# Reshaping a minibinder on a helical Pseudomonas target

The binder covers a long helical surface of a methyl-accepting transducer domain-containing protein from an unclassified Pseudomonas. Valines, isoleucines and tryptophans line this surface, with polar and charged residues among them. The binder is an 81-residue miniprotein that lays two helices against it.

Target: MAQIRSGADDVIRSVDTIAAVITEQVRVTREMVSRVESVSTGTGALSANAGRSAVAAATWSNWRGHWINCRRASMSLEPGLVPSEYRSPL

Starting binder: MSKKEKLKEYKQLLKEEKDALKKYKKNHKKLQKALKTLEKRGATVLASMAKKLVKMSKSDVEGQKQNIANTKAVIKATKNS

The two are predicted to dock like this:
Amino acid sequence: MAQIRSGADDVIRSVDTIAAVITEQVRVTREMVSRVESVSTGTGALSANAGRSAVAAATWSNWRGHWINCRRASMSLEPGLVPSEYRSPL
Amino acid sequence: MSKKEKLKEYKQLLKEEKDALKKYKKNHKKLQKALKTLEKRGATVLASMAKKLVKMSKSDVEGQKQNIANTKAVIKATKNS
């Protein structure tokens, strides 16, 4: 049976792809920062690279949170809604 | 740590950095494709957010290329020390 793709299905698939990419990118970046720091502790020469990688990882992590809210709004059609757990203290 | 031991550690890091670059490039392409689909389907808000992620992923690819260049330079300097 041929797969029927609606515009909504394409959007949902694209959001899911982006979420998976963000998750993998955060993991790979965290591993790379840890590895560079491990080597830099022994040498001192690569700490600047670790700093840039850490900034990239933080940037992706911030966008992951933003993306989760955007994906939730797209699926629920309720823009800007924040679940009660987001209102809890940190 | 001896010169030989340092070089071995740097070369291993270089290999890992190159492997990570391949993943960053693959993921950048996936984000670009997802953006094109969102634009085609008129999902304007999601597309605007995806554009920011594509830009950030390109910056990450470029940063990893710089990490690789730095590691190569350290290897060269260590060989010449």

Every structure and outcome here is computed, and none is a laboratory measurement. Each step makes replacements in the working design, the best so far, and is compared with it.

## R41H

R41, in the binder's first helix, lies against the target's G7, D10 and V11 and forms a salt bridge to D10. Predicted binding with histidine is equivalent, so the working design stays. H41 keeps those neighbours and hydrogen-bonds to D10, which may be an adequate substitute.

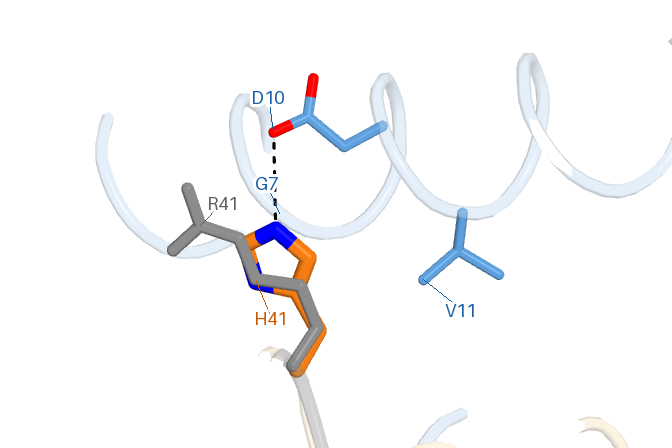
R41H beside the target's G7, D10 and V11, with the old side chain gray, the new one orange and target residues blue. Dashes in these pictures mark polar contacts in a single prediction; only those that persist from model to model count as bonds in the text.

## G63S

G63, in the second helix, has no persistent target contact. With serine in place, the binder is expected to bind about the same, and glycine stays. S63 only grazes the target's R52, probably too lightly to matter.

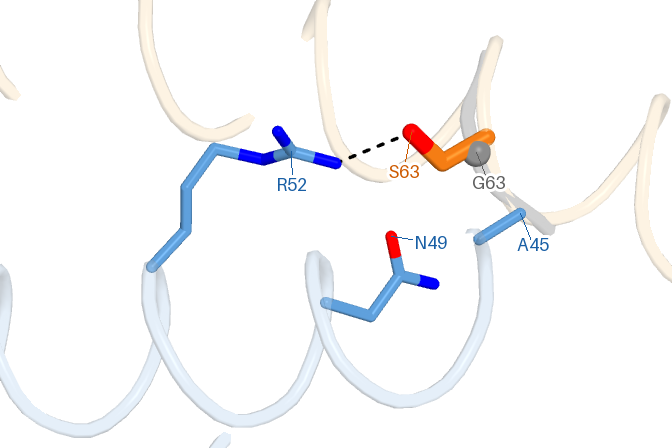
G63S with the target's A45, N49 and R52.

## N70V

The binder's N70, further along that helix, brushes the target's L46. The valine variant is predicted to be on a par with the working design and is set aside. V70 settles against the target's A45 and N49, but this small contact brings no evident gain.

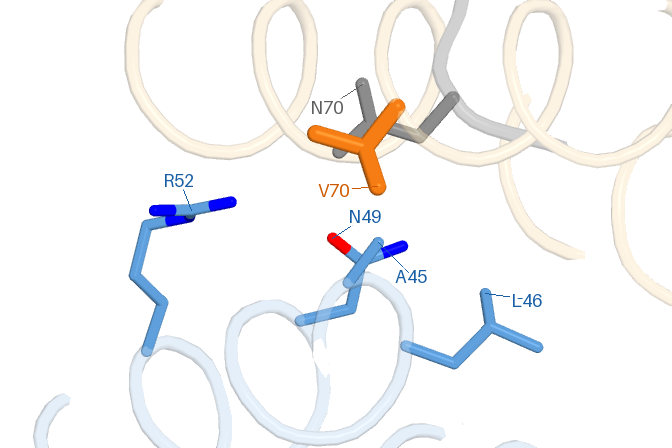
N70V with the target's A45, L46, N49 and R52.

## K23R/Y24D/K30R

In the first helix, K23 sits near the target's like-charged R27, Y24 rests on Q25 and V28 and hydrogen-bonds to T29, and K30 touches V21. The triple variant is predicted to perform far worse and is dropped. R23 reaches the target's V28 and R30 adds a salt bridge to E24, but D24 scarcely meets Q25. Trading a well-packed ring for a short carboxylate is a plausible cause, though the replacements are not separated.

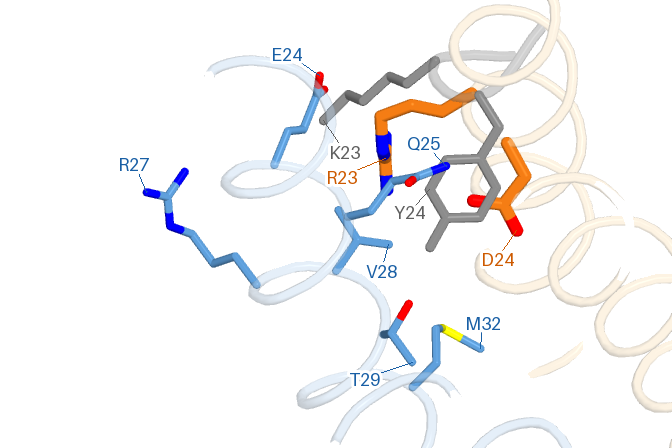
Y24D and K23R with the target's E24, Q25, R27, V28, T29 and M32.

## N70R

Here N70, with its glancing contact to the target's L46, becomes arginine. Predicted binding is level with that of the working design, which stands. R70 approaches the target's positive R52, while the binder's K6 and Y10 pick up the target's T43 and M49 picks up W67. Repulsion and gains may cancel.

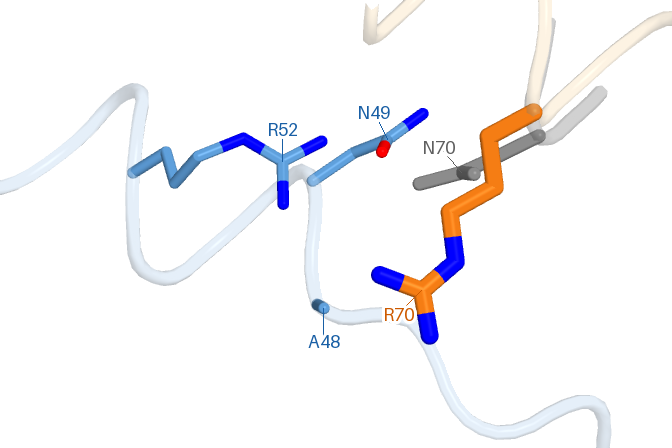
N70R with the target's A48, N49 and R52.

## L13H

L13, in the first helix, nestles against the target's R35, V36 and V39. Histidine gives far weaker predicted binding and is rejected. H13 loses that seat and merely skims the target's M32. A flat, polar ring is probably a poor substitute for leucine against valines.

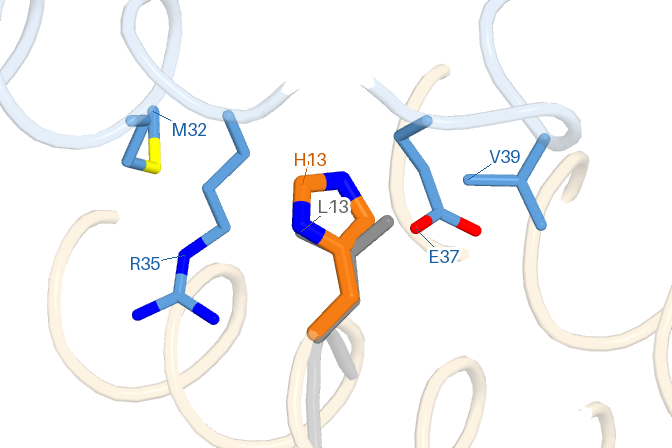
L13H with the target's M32, R35, E37 and V39.

## Y24L

The binder's Y24 covers the target's Q25 and V28 and hydrogen-bonds to T29. With leucine there, predicted binding is about the same, and tyrosine stays. L24 still covers Q25 and V28 but cannot make the hydrogen bond, suggesting that hydrophobic bulk matters more here than the hydroxyl.

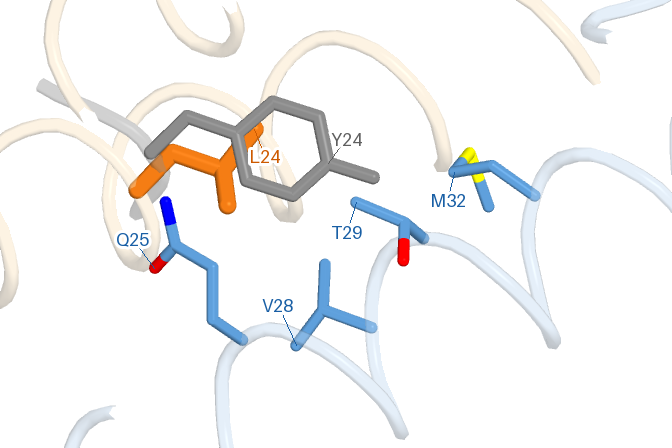
Y24L with the target's Q25, V28, T29 and M32.

## M56S

M56, in the second helix, makes no lasting contact with the target. The serine variant is expected to bind on a par with the working design and is not kept. S56 just brushes the target's R52 and S53, so little seems to be lost or gained in this pose.

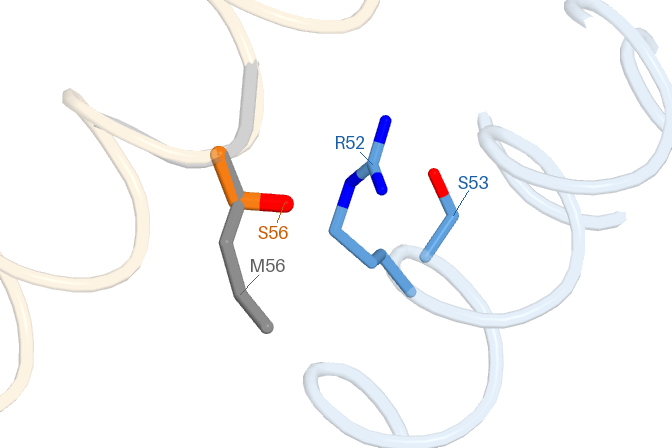
M56S with the target's R52 and S53.

## E17D

E17, in the first helix, leans on the target's M32. The aspartate form is predicted to perform worse and is discarded. D17 hardly reaches M32, and the binder's L13 loses the target's V39, although D60 gains a salt bridge to R52. With the charge unchanged, the shorter reach is the likely problem.

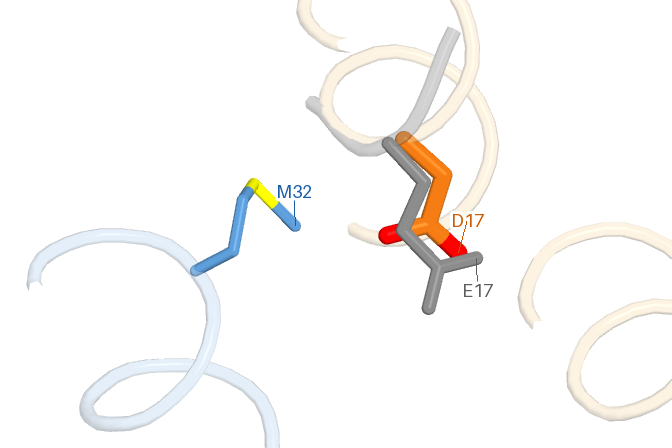
E17D with the target's M32.

## Q66Y

Q66, in the second helix, has no regular partner on the target. Predicted binding after replacement with tyrosine matches that of the working design, which is retained. Y66 finds no partner either, which probably explains the indifference.

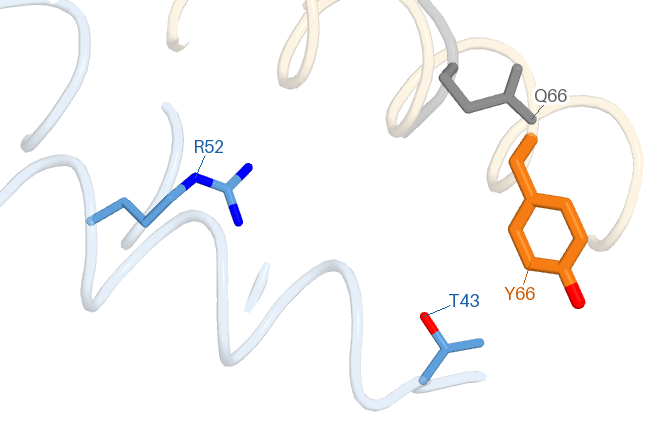
Q66Y with the target's T43 and R52.

## Q66R

The same unengaged Q66 now becomes arginine. The two designs are equivalent in predicted binding, and glutamine stays. R66 comes near the target's R52 without evident penalty, perhaps because flexible, exposed side chains can accommodate a like charge.

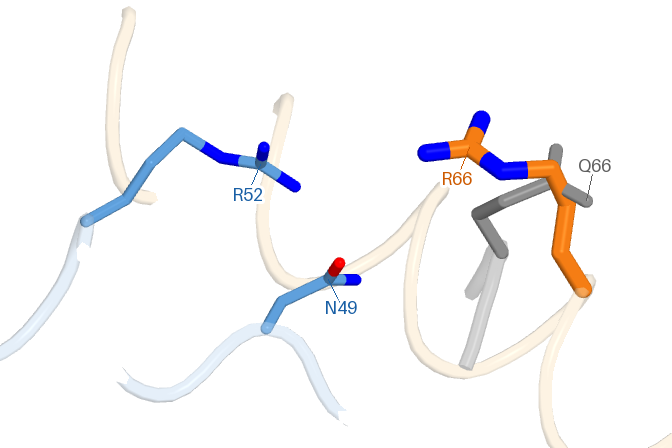
Q66R with the target's N49 and R52.

## E9P/E17L/Q66L

The binder's E9 forms a salt bridge to the target's R35 and touches V39, E17 rests on M32, and Q66 is free. With these replacements, the binder is predicted to bind worse, and they are dropped. The pose shifts, P9 and L17 only graze V39 and M32 respectively, and L66 stays free. Proline may disturb the first helix, but losing E17 could also be responsible.

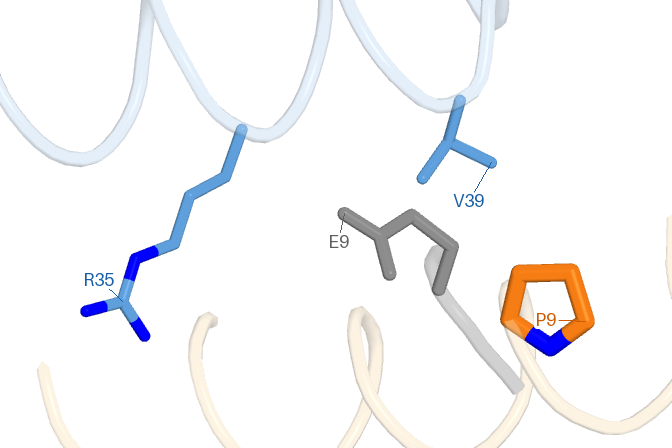
E9P with the target's R35 and V39.

## K23I

The binder's K23 holds its positive charge close to the target's R27. The isoleucine variant is predicted to be a better binder and becomes the working design. I23 fits against the target's E24 and V28, so the gain probably comes from exchanging repulsion for nonpolar contact.

The wider interface adjusts too. The binder's K26 forms a salt bridge to the target's E24, M49 meets W67, and E17 leaves M32 to hydrogen-bond with N49. The binder's E9 loses its bridge to R35, and Y24 its hydrogen bond to T29.

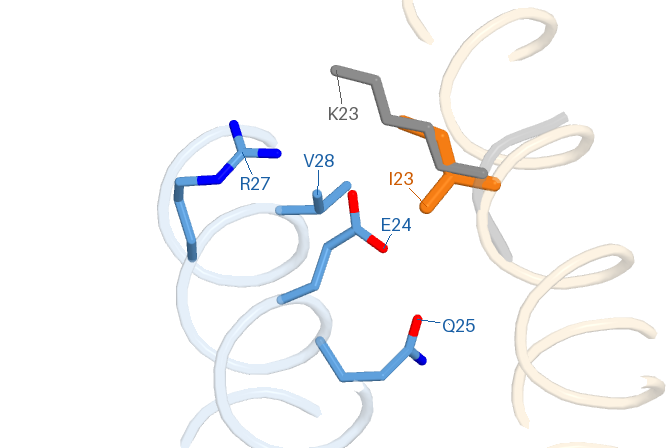
K23I with the target's E24, Q25, R27 and V28.

## K30N/N67I/N70S

In the working design, K30 touches the target's V21, N67 hydrogen-bonds to N49 (a backbone bond) and R52, and N70 also bonds to N49. This combination is predicted to perform worse and is not kept. All three new side chains make faint contact at most, and the binder's E17 also loses the target's N49. Dismantling this polar network is a likely cause, though K30N may contribute.

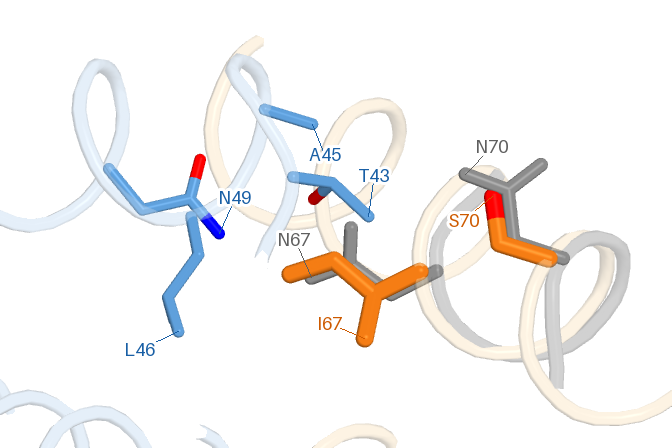
N67I and N70S with the target's T43, A45, L46 and N49.

## Y24F/D60T/N67D

The binder's Y24 lies over the target's Q25, V28 and T29, D60 hydrogen-bonds to W60, and N67 bonds to N49 and R52. Predicted binding after these replacements is better, and all three enter the working design. F24 and T60 preserve their predecessors' contacts, while D67 keeps the backbone bond to N49 and forms a salt bridge with R52. That charge pair is an attractive explanation, but no variant isolates it.

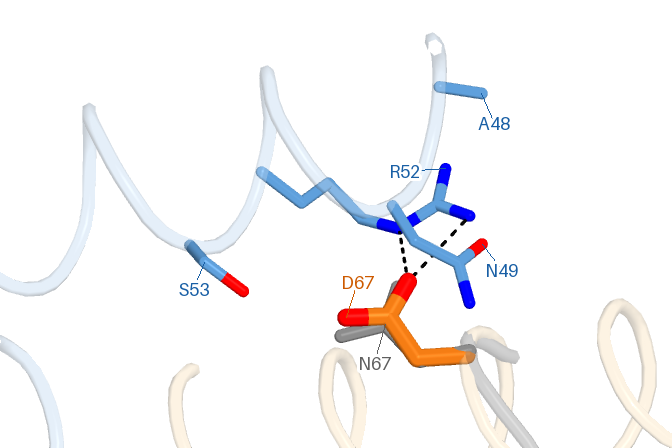
N67D with the target's A48, N49, R52 and S53.

## K6T/A50I/V74I

The binder's K6 touches the target's T43, A50 brushes I18 and W67, and V74 rests on L46. Predicted binding is equivalent, so the working design stands. I50 packs against I18, but T6 and I74 lose their partners, and the binder's A43 and L46 also shed contacts. Gains and losses may offset each other.

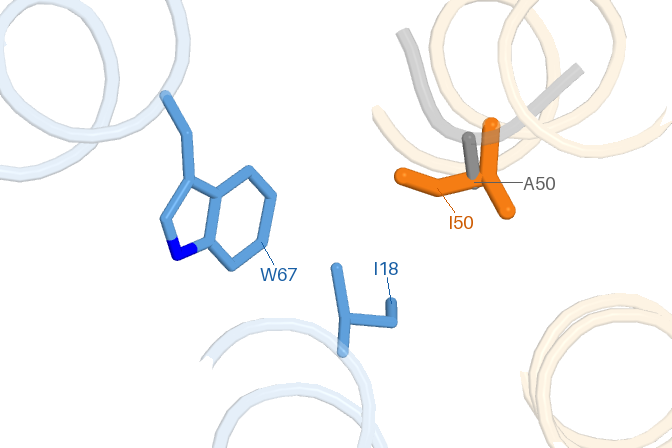
A50I with the target's I18 and W67.

## E17L/N27Y/V74E

The binder's E17 hydrogen-bonds to the target's N49, N27 touches V21 and bonds to E24 and Q25, and V74 rests on L46. With these replacements, the binder is expected to bind worse, and none is kept. L17 and Y27 give up those hydrogen bonds, while E74 still touches L46. The binder's I23 and K26 lose their contacts as well, perhaps displaced by the bulky tyrosine. New second-helix bonds to the target's R52 and S53 apparently do not compensate.

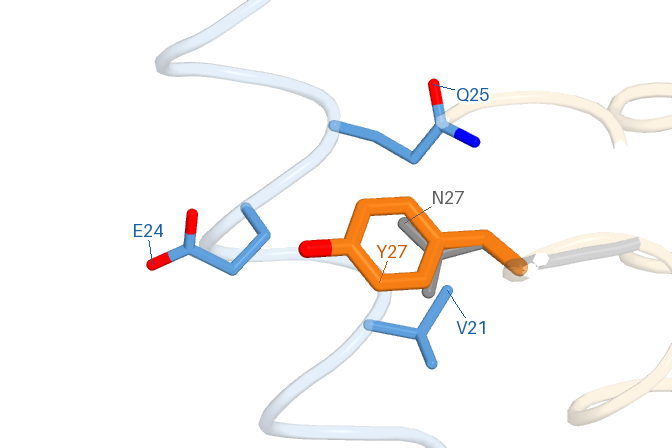
N27Y with the target's V21, E24 and Q25.

## E9Q/L31P/V74A

The binder's E9 now only skims the target's R35, V39 and T43, while L31 lies against I18 and V21, and V74 against L46. The variant is predicted to be on a par with the working design and is set aside. Q9 and A74 keep the same neighbours, and P31 retains V21 but loses I18. The contacts do not explain why a mid-helix proline is tolerated.

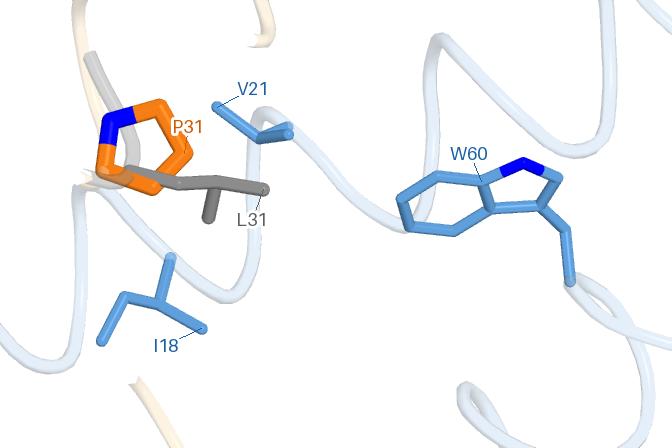
L31P with the target's I18, V21 and W60.

## What this target wants

The best design carries K23I/Y24F/D60T/N67D. It is predicted to bind far better than the starting design, with a confidently modelled interface.

Final binder: MSKKEKLKEYKQLLKEEKDALKIFKKNHKKLQKALKTLEKRGATVLASMAKKLVKMSKSTVEGQKQDIANTKAVIKATKNS

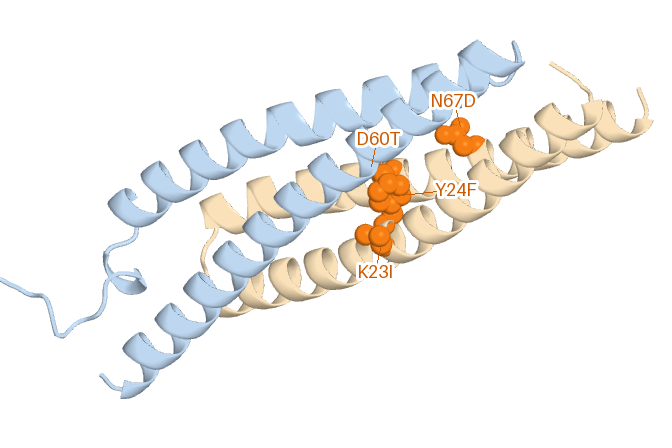
The final complex, with the target pale blue, the binder pale orange and side chains that differ from the start as orange spheres.

The predictions favor nonpolar side chains along the binder's first helix: leucine at 13 against the target's V36 and V39, isoleucine at 23 against E24 and V28, and a ring or leucine at 24 over Q25 and V28. In the second helix, M49, L53 and M56 cover the target's tryptophans in the final model, though their importance in that pose is untested.

They also favor well-placed polar partners. The binder's E17, D67 and N70 gather around the target's N49, D67 pairs with R52, and K26 and N27 engage E24. Apart from E17, these preferences rest on combined replacements and modelled contacts. Binder positions 41, 63 and 66 tolerate the alternatives tried in the starting design.

The predictions argue against histidine at binder position 13, a shortened acid at 17 and a lysine at 23 facing the target's R27. More tentatively, they disfavor aspartate at 24, leucine at 17 and changes that strip the hydrogen bonds from 27 or 67.